Editing a nanobody against the arsenic resistance regulator ArsR2

The nanobody covers a largely helical surface of ArsR2, an arsenic resistance transcriptional regulator from Gammaproteobacteria. The patch takes in the end of an early helix, the turn that follows it, and a long stretch of helix and loop toward the C-terminus. The structures and binding effects described here are all computed, and none has been measured.

Target sequence: MDESLKLFKALADETRLQLILLLTHGPMCVCDLMSAIDESQPKVSRHLALLRDDNILVGERKGKWVYYELNPDLPENWTQILNIAANTHKDELLQKVSHLNTCETANPQRCN

Starting nanobody: EVQLVESGGGLVQAGGSLRLSCVASGIIIENGFLAWYRQPPGNERDWVATIGVFLTRYADSVKGRFTVSRDNAKNTLYLQMNSLEPEDTATYYCWDFSHRIWGQGTLVTVSS

Backbone model:
């Protein structure tokens, strides 16, 4: 019960849901995540920290940017729920990333 | 049972090409999140590429050289690797996100 509740509480926020579902597509830096969901860096970073503290995400600093990915040790029932959720919302998520502007001018190799 | 079996690895000279295959059984890979990872000798496993429900993403180090694809009729994931460099030497693993299953890996050695 407690493990499932942890996942559902994490997903019960539009910003955190979007961040998690984007990260099912592999590691992303903070700037790509900010651009995809059109939110400020403080807000995105706060939600990423909450997800990392709950062991849903793992983060790694590479240069000046932190890259996040889904914890590879997430339980199988969680990853199946996330797979279903991503398929359910794929059109909305695709629309968000189709407008993605990377930090090409500042750091094209890191935010692409 | 659910299995992922990689093949196609081998020895190749720098500048050469290889195509890796990952045959899935016990699951259907259509609408799933599948990834390639690689583990260079003596190093940690690194993300290479993910093919998801609406995006295909690549690590910066392989963009433009590697192409991931899937053949739903054969339930097979592919990694086409072109312009290979010695730094691409690694054991390559196929990963299924929703079932948390790794393949056994296929070794790629790129000689200079």
């Amino acid at each position: 019960m407690d493990e499932s509740l942890k996942l559902f509480k994490a997903l019960a926020d539009e910003t955190r849901l979007q961040l998690i579902l984007l990260l099912t597509h592999g590691p992303m830096c903070v700037c790509d995540l900010m651009s995809a969901i059109d939110e400020s860096q403080p807000k995105v970073s706060r939600h990423l920290a909450l997800l990392r503290d709950d062991n849903i995400l793992v983060g790694e600093r590479k240069g000046k940017w932190v890259y996040y990915e889904l914890n590879p040790d997430l339980p199988e029932n969680w990853t199946q729920i996330l797979n279903i959720a991503a398929n359910t919302h794929k059109d909305e998520l695709l629309q968000k990333v189709s407008h993605l502007n990377t930090c090409e001018t500042a750091n094209p190799q890191r935010c692409n | 049972e659910v299995q992922l079996v990689e093949s196609g690895g081998g020895l190749v000279q720098a500048g050469g090409s290889l195509r890796l295959s990952c045959v899935a059984s016990g699951i259907i890979i259509e609408n799933g999140f599948l990834a390639w990872y690689r583990q260079p000798p003596g190093n940690e496993r690194d993300w290479v590429a993910t093919i998801g429900v609406f995006l295909t993403r690549y690590a910066d180090s392989v963009k433009g050289r590697f192409t991931v694809s899937r053949d739903n009729a054969k339930n097979t994931l592919y990694l086409q690797m072109n312009s290979l460099e010695p730094e691409d030497t690694a054991t390559y693993y196929c990963w299924d996100f929703s079932h948390r299953i790794w393949g056994q890996g296929t070794l790629v050695t790129v000689s200079s």

Numbering runs sequentially along each chain and follows no antibody scheme. At the outset, the binder's CDR1 and CDR2 surround target H25 and reach the helical stretch from N83 to V97. Framework W47 rests on the target's G26 and P27, and CDR3 lies near target T79. Each step edits the working design, meaning the best so far, and is judged against it.

1. The edit L55->P replaces a CDR2 leucine that lies against target H25 and V97. Predicted binding is reduced, and the variant cannot be placed reliably on the target. Proline has a shorter reach and restricts the backbone, and either could unsettle this part of the loop. Leucine stays.

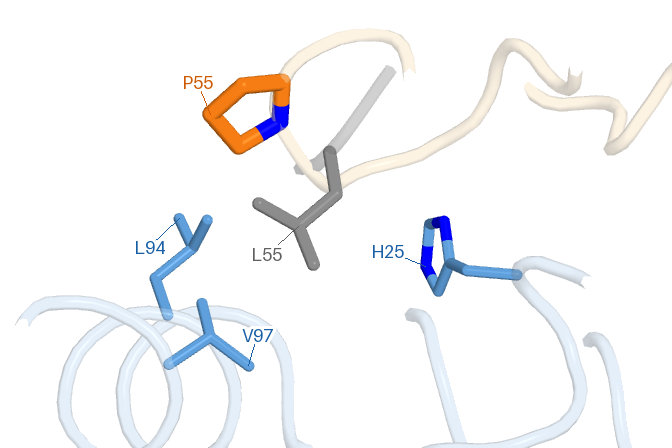
Binder L55->P beside target H25, L94 and V97, with the old side chain gray, the new one orange and target residues blue. In every panel, a dashed line is a polar contact in that particular model; the text goes by what most predictions agree on, which may be fewer bonds.

2. G52->Y puts an aromatic ring on a CDR2 glycine that only grazes target H25. The calculation strongly disfavors it and gives no trustworthy binding mode. There may be no room for a ring here, or the loop may need glycine's backbone freedom, so glycine is retained.

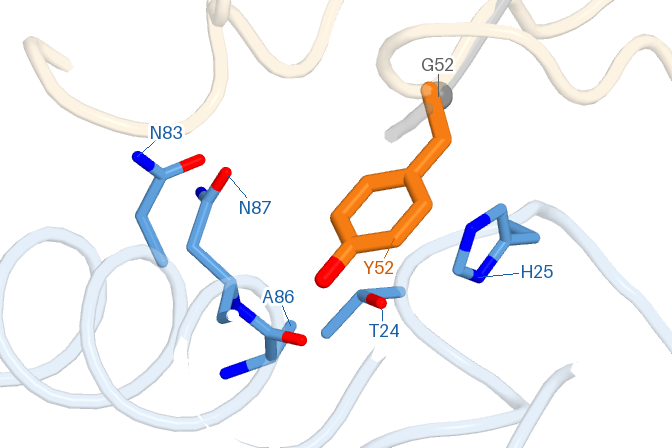
G52->Y laid onto the earlier design's pose, near target T24, H25, N83, A86 and N87.

3. In CDR3, S98->K changes a serine that hydrogen-bonds through its backbone to target T79 and touches Q80 and N83. The result is a large predicted loss, with the complex left uncertain. A long, charged side chain probably fits poorly so close to the target helix. The edit is dropped.

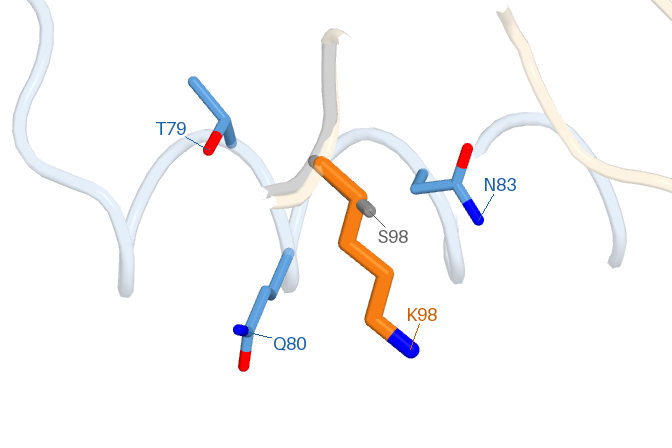
S98->K superimposed on the earlier design's pose, with target T79, Q80 and N83.

4. V53->P alters a CDR2 valine whose contact is with target N87. Predicted affinity is much higher, and this becomes the working design. The proline meets target A86 and K90 as well as N87. Next door, binder F54 gains target L21 and A86, plus a backbone hydrogen bond to N101. The ring plausibly holds the loop in a shape that seats the phenylalanine deeper between the helices.

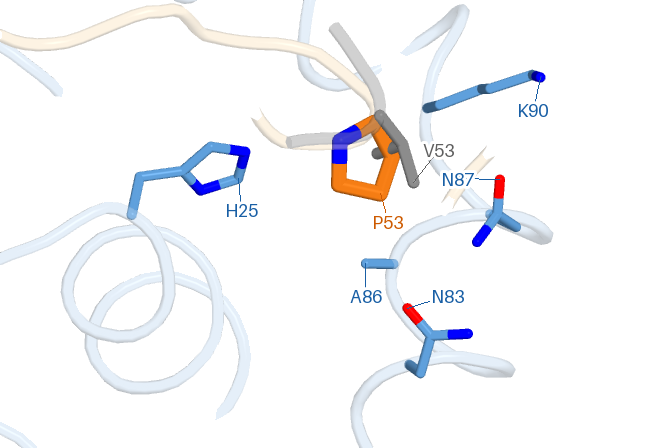
V53->P among target H25, N83, A86, N87 and K90.

5. R100->Y exchanges the CDR3 arginine that runs along target D73, L74, E76 and T79 and hydrogen-bonds to the L74 backbone. This variant is far inferior by the score, and its position on the target is unresolved. An acidic patch with exposed backbone should suit a flexible, positive hydrogen-bond donor better than a neutral ring. Arginine is kept.

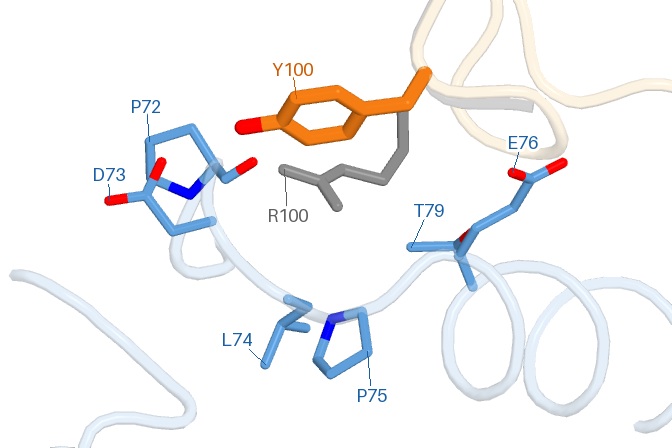
R100->Y laid onto the earlier design's pose, alongside target P72 through E76 and T79.

6. P53->L revisits the proline, which sits against target A86, N87 and K90. Predicted binding is sharply reduced, and no dependable arrangement emerges. Since valine and leucine both trail proline, compactness and backbone constraint seem to matter more here than hydrophobic bulk. Proline remains.

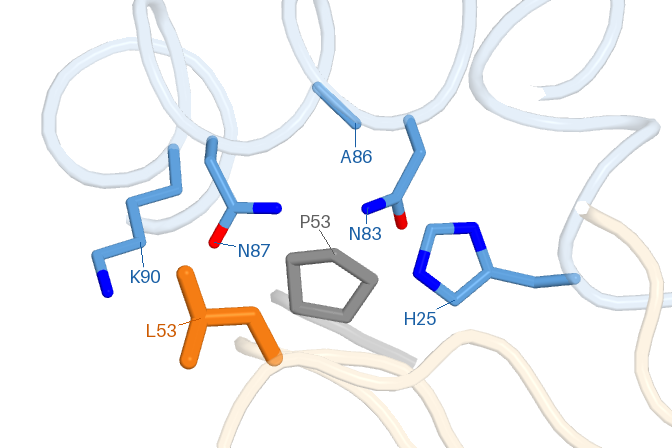
P53->L overlaid on the earlier design's pose, with target H25, N83, A86, N87 and K90.

7. T56->H edits a CDR2 threonine whose backbone hydrogen-bonds to target N101. Predicted affinity is much lower. The histidine only brushes N101, binder P53 loses target A86 and K90, and binder N31 loses a hydrogen bond to K90. Such scattered changes suggest that the loop has shifted, perhaps because threonine helps maintain its shape. The working design stands.

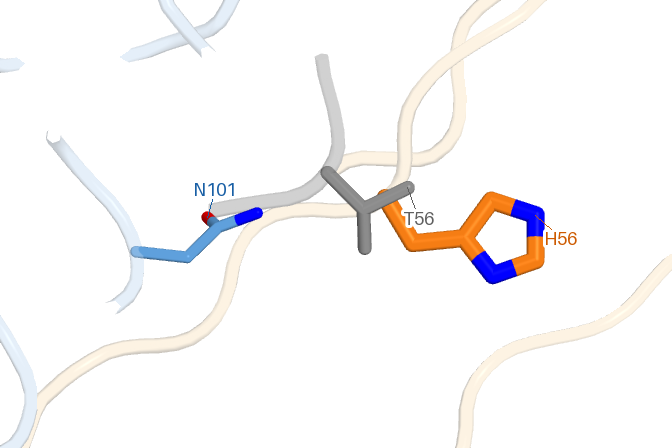
T56->H next to target N101.

8. In CDR1, G32->L adds a side chain to a glycine that scarcely reaches target N83. This brings a predicted gain and is carried forward. The leucine makes just as little contact, but its neighbors, binder N31 and F33, both acquire backbone hydrogen bonds to N83. The benefit looks indirect: replacing a flexible glycine may settle CDR1 with its backbone facing the target's amide.

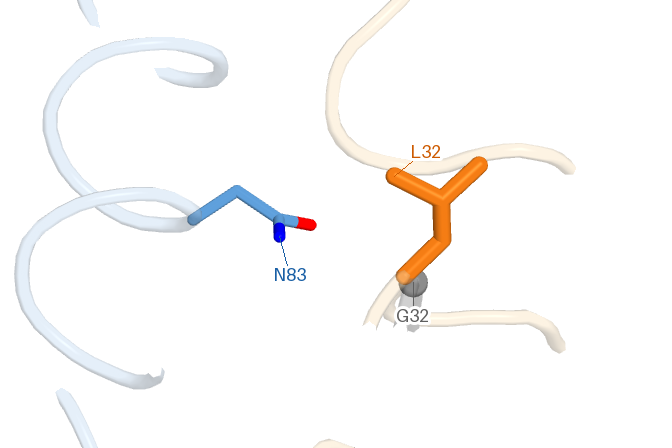
G32->L near target N83.

9. F54->L trims the CDR2 phenylalanine nestled among target L21, H25, A86, K90, L93, L94 and V97, with its backbone bonded to N101. The calculation disfavors the change. Leucine keeps H25, K90 and L93 and makes a backbone hydrogen bond to H25, but gives up the rest, and neighboring binder P53, L55 and T56 also lose contacts. It appears too small to fill this mostly hydrophobic pocket, and phenylalanine stays.

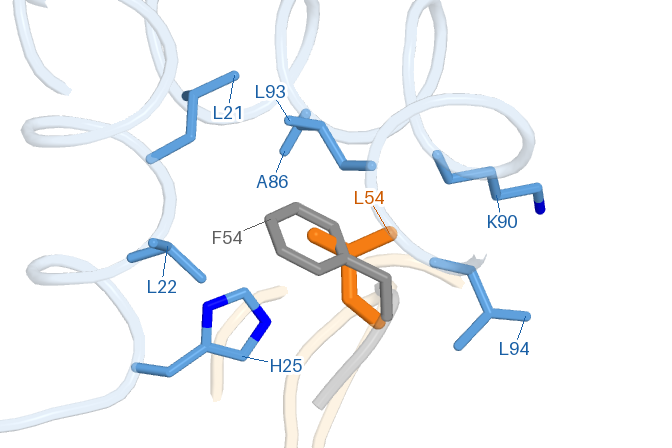
F54->L surrounded by target L21, L22, H25, A86, K90, L93 and L94.

10. R57->N shortens a CDR2 arginine that lies over target H25 and M28 and hydrogen-bonds to the backbone of G26 and P27. Predicted affinity is lower. Asparagine still touches H25 and bonds to the backbone at H25 and P27, but it loses G26 and M28. Binder L55 also parts from target V97, and binder R100 loosens against target L74 and P75. Arginine, which is retained, probably has the length to span the turn more fully.

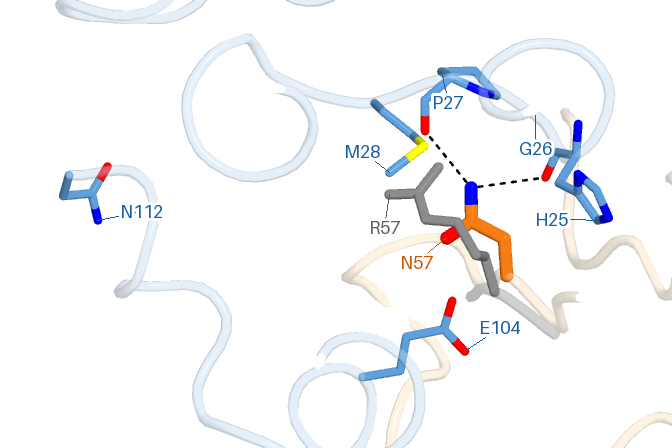
R57->N with target H25, G26, P27, M28, E104 and N112.

11. Y58->S removes the ring from a CDR2 tyrosine that leans on target E104 and bonds to it through its backbone. The variant is inferior by the score and is set aside. Serine hardly reaches E104, and the backbone bond from binder F54 to target N101 disappears. The ring may help keep the target's C-terminal segment against the loop.

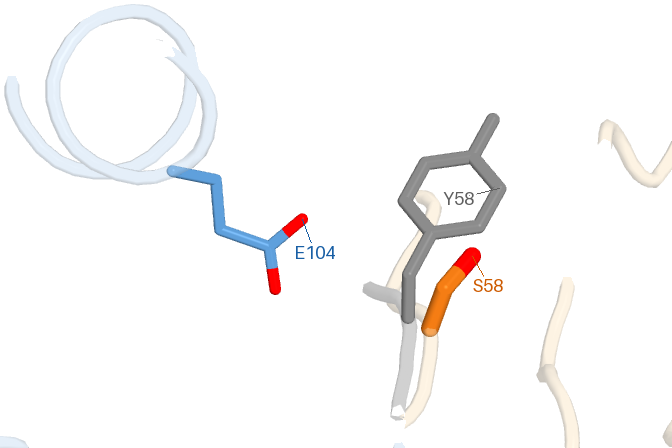
Y58->S beside target E104.

12. S98->L returns to the CDR3 serine, with its backbone bond to target T79 and its contacts with Q80 and N83. The outcome is a predicted loss. Leucine keeps T79 and Q80 but not N83. Binder N31 and F33 lose their backbone bonds to N83, and binder F97 loses its bond to T79. Taken with the lysine result, this suggests that a small residue is needed for CDR1 and CDR3 to approach the helix together. Serine is kept.

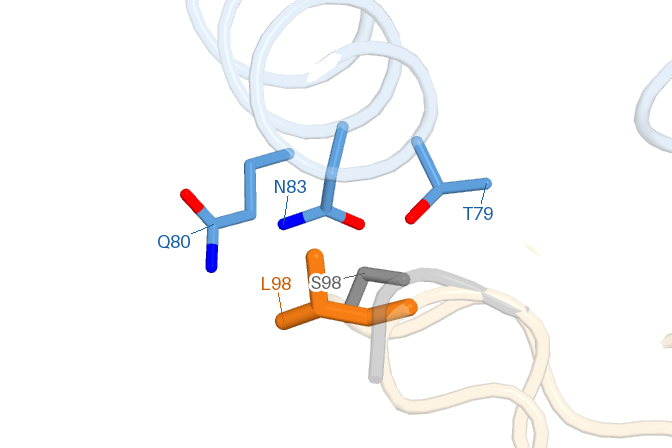
S98->L against target T79, Q80 and N83.

13. F54->N places a small amide where the phenylalanine contacts target L21, H25, A86, K90, L93, L94 and V97. Predicted binding is greatly reduced, and the docking becomes unreliable. Leucine at least preserved hydrophobic character, whereas asparagine gives up both that and size, which likely explains the steeper fall. The edit is discarded.

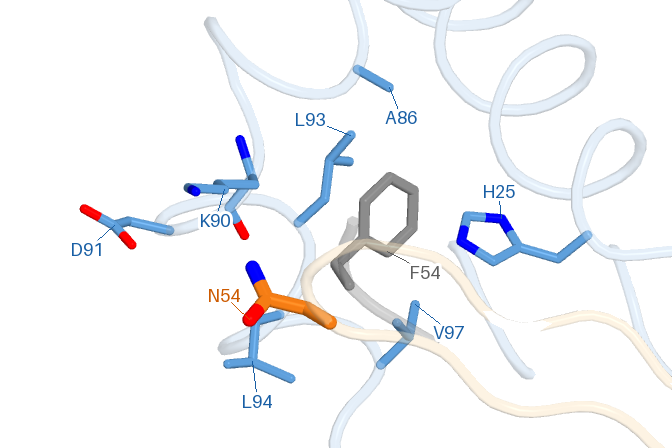
F54->N laid onto the earlier design's pose, with target H25, A86, K90, D91, L93, L94 and V97.

14. F33->I changes a CDR1 phenylalanine that touches target T24, H25, N83 and A86 and has a backbone bond to N83. The new variant is superior by the score and takes over as the working design. Isoleucine keeps all of this except A86, and binder F54 now reaches target L22. Hydrogen bonds are lost from binder N31 to target K90, F54 to target N101, and L55 to target H25. A smaller side chain may let CDR2 settle differently, though the contacts alone do not explain the gain.

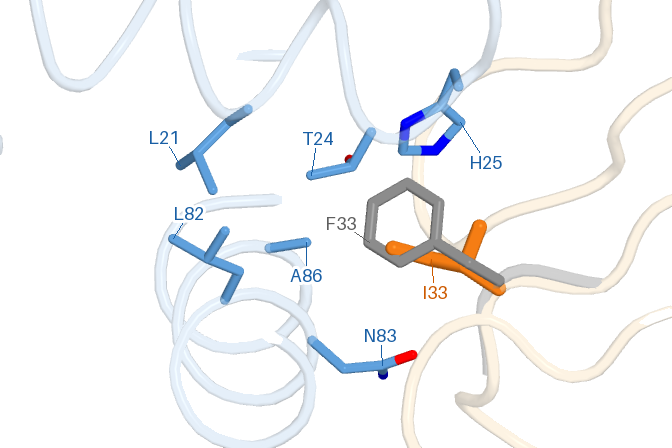
F33->I among target L21, T24, H25, L82, N83 and A86.

15. N31->K replaces the CDR1 asparagine that rests on target N87 and bonds through its backbone to N83 and N87. The calculation disfavors this heavily and finds no convincing placement. Lysine could in principle make the same backbone bonds, so its length, or its charge near target K90, is the likelier problem. Asparagine stays.

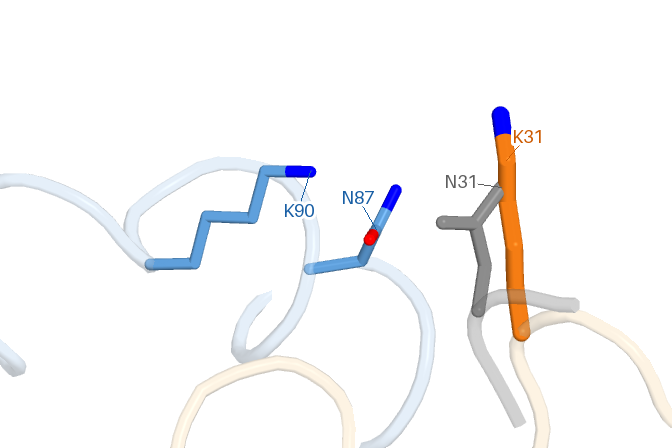
N31->K near target N87 and K90.

16. L55->W enlarges the CDR2 leucine that contacts target H25, V97 and L100. Predicted binding is essentially unchanged, so leucine is retained. Tryptophan adds target L22 and M28, and binder S98 picks up target Q80, but binder F54 loses target L21. The position evidently has room for a large hydrophobe, although the extra contact may be offset by a shift of the neighboring phenylalanine.

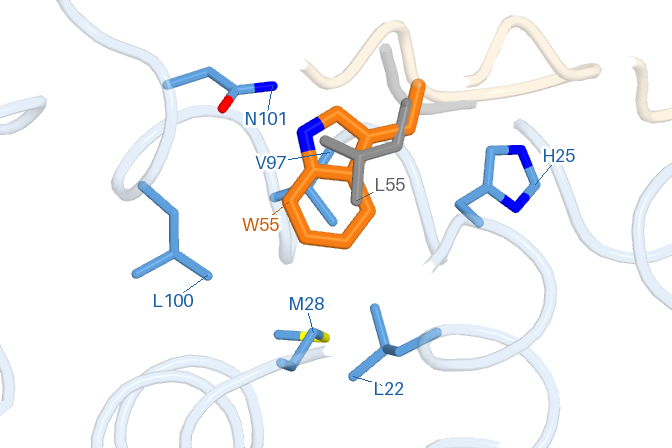
L55->W with target L22, H25, M28, V97, L100 and N101.

The best design overall is the one from step 14, carrying G32->L + F33->I + V53->P. It is far superior to the start by the score, and its interface is predicted with confidence.

Final nanobody: EVQLVESGGGLVQAGGSLRLSCVASGIIIENLILAWYRQPPGNERDWVATIGPFLTRYADSVKGRFTVSRDNAKNTLYLQMNSLEPEDTATYYCWDFSHRIWGQGTLVTVSS

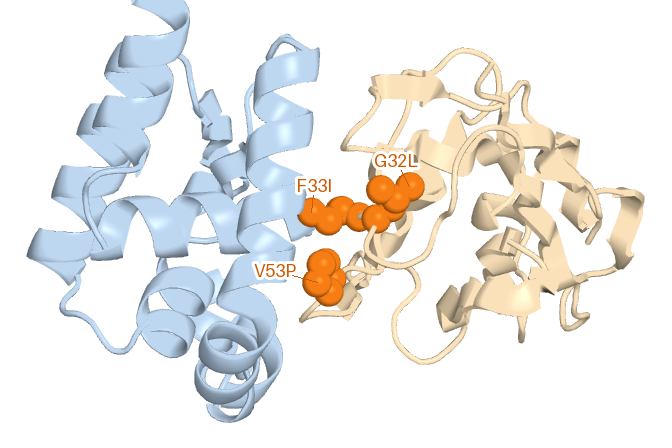
The whole final complex, with the target pale blue, the binder pale orange and side chains that differ from the start as orange spheres.

The predictions favor a binder that wraps around target H25 and fills the adjoining hydrophobic pocket, lined by L21, L22, A86, L93 and L94. In CDR2, that means phenylalanine at 54, proline just before it at 53, and a sizeable hydrophobe at 55, with G52, T56 and Y58 preferred over the replacements tried. In CDR1, the calculation favors asparagine at 31, leucine over glycine at 32, and isoleucine over phenylalanine at 33, a combination that presents backbone to target N83 and N87.

Arginines are favored at binder 57, across the target's G26–P27 turn, and at binder 100, beside the acidic patch around target E76. Binder 98 does best small. Binder W47, T50 and F97 also contribute to the modelled interface but were never varied. The changes the predictions advise against are added bulk at binder 52, 53, 56 or 98, lysine at 31, proline at 55, a smaller or polar residue at 54, a small one at 58, and the loss of either arginine.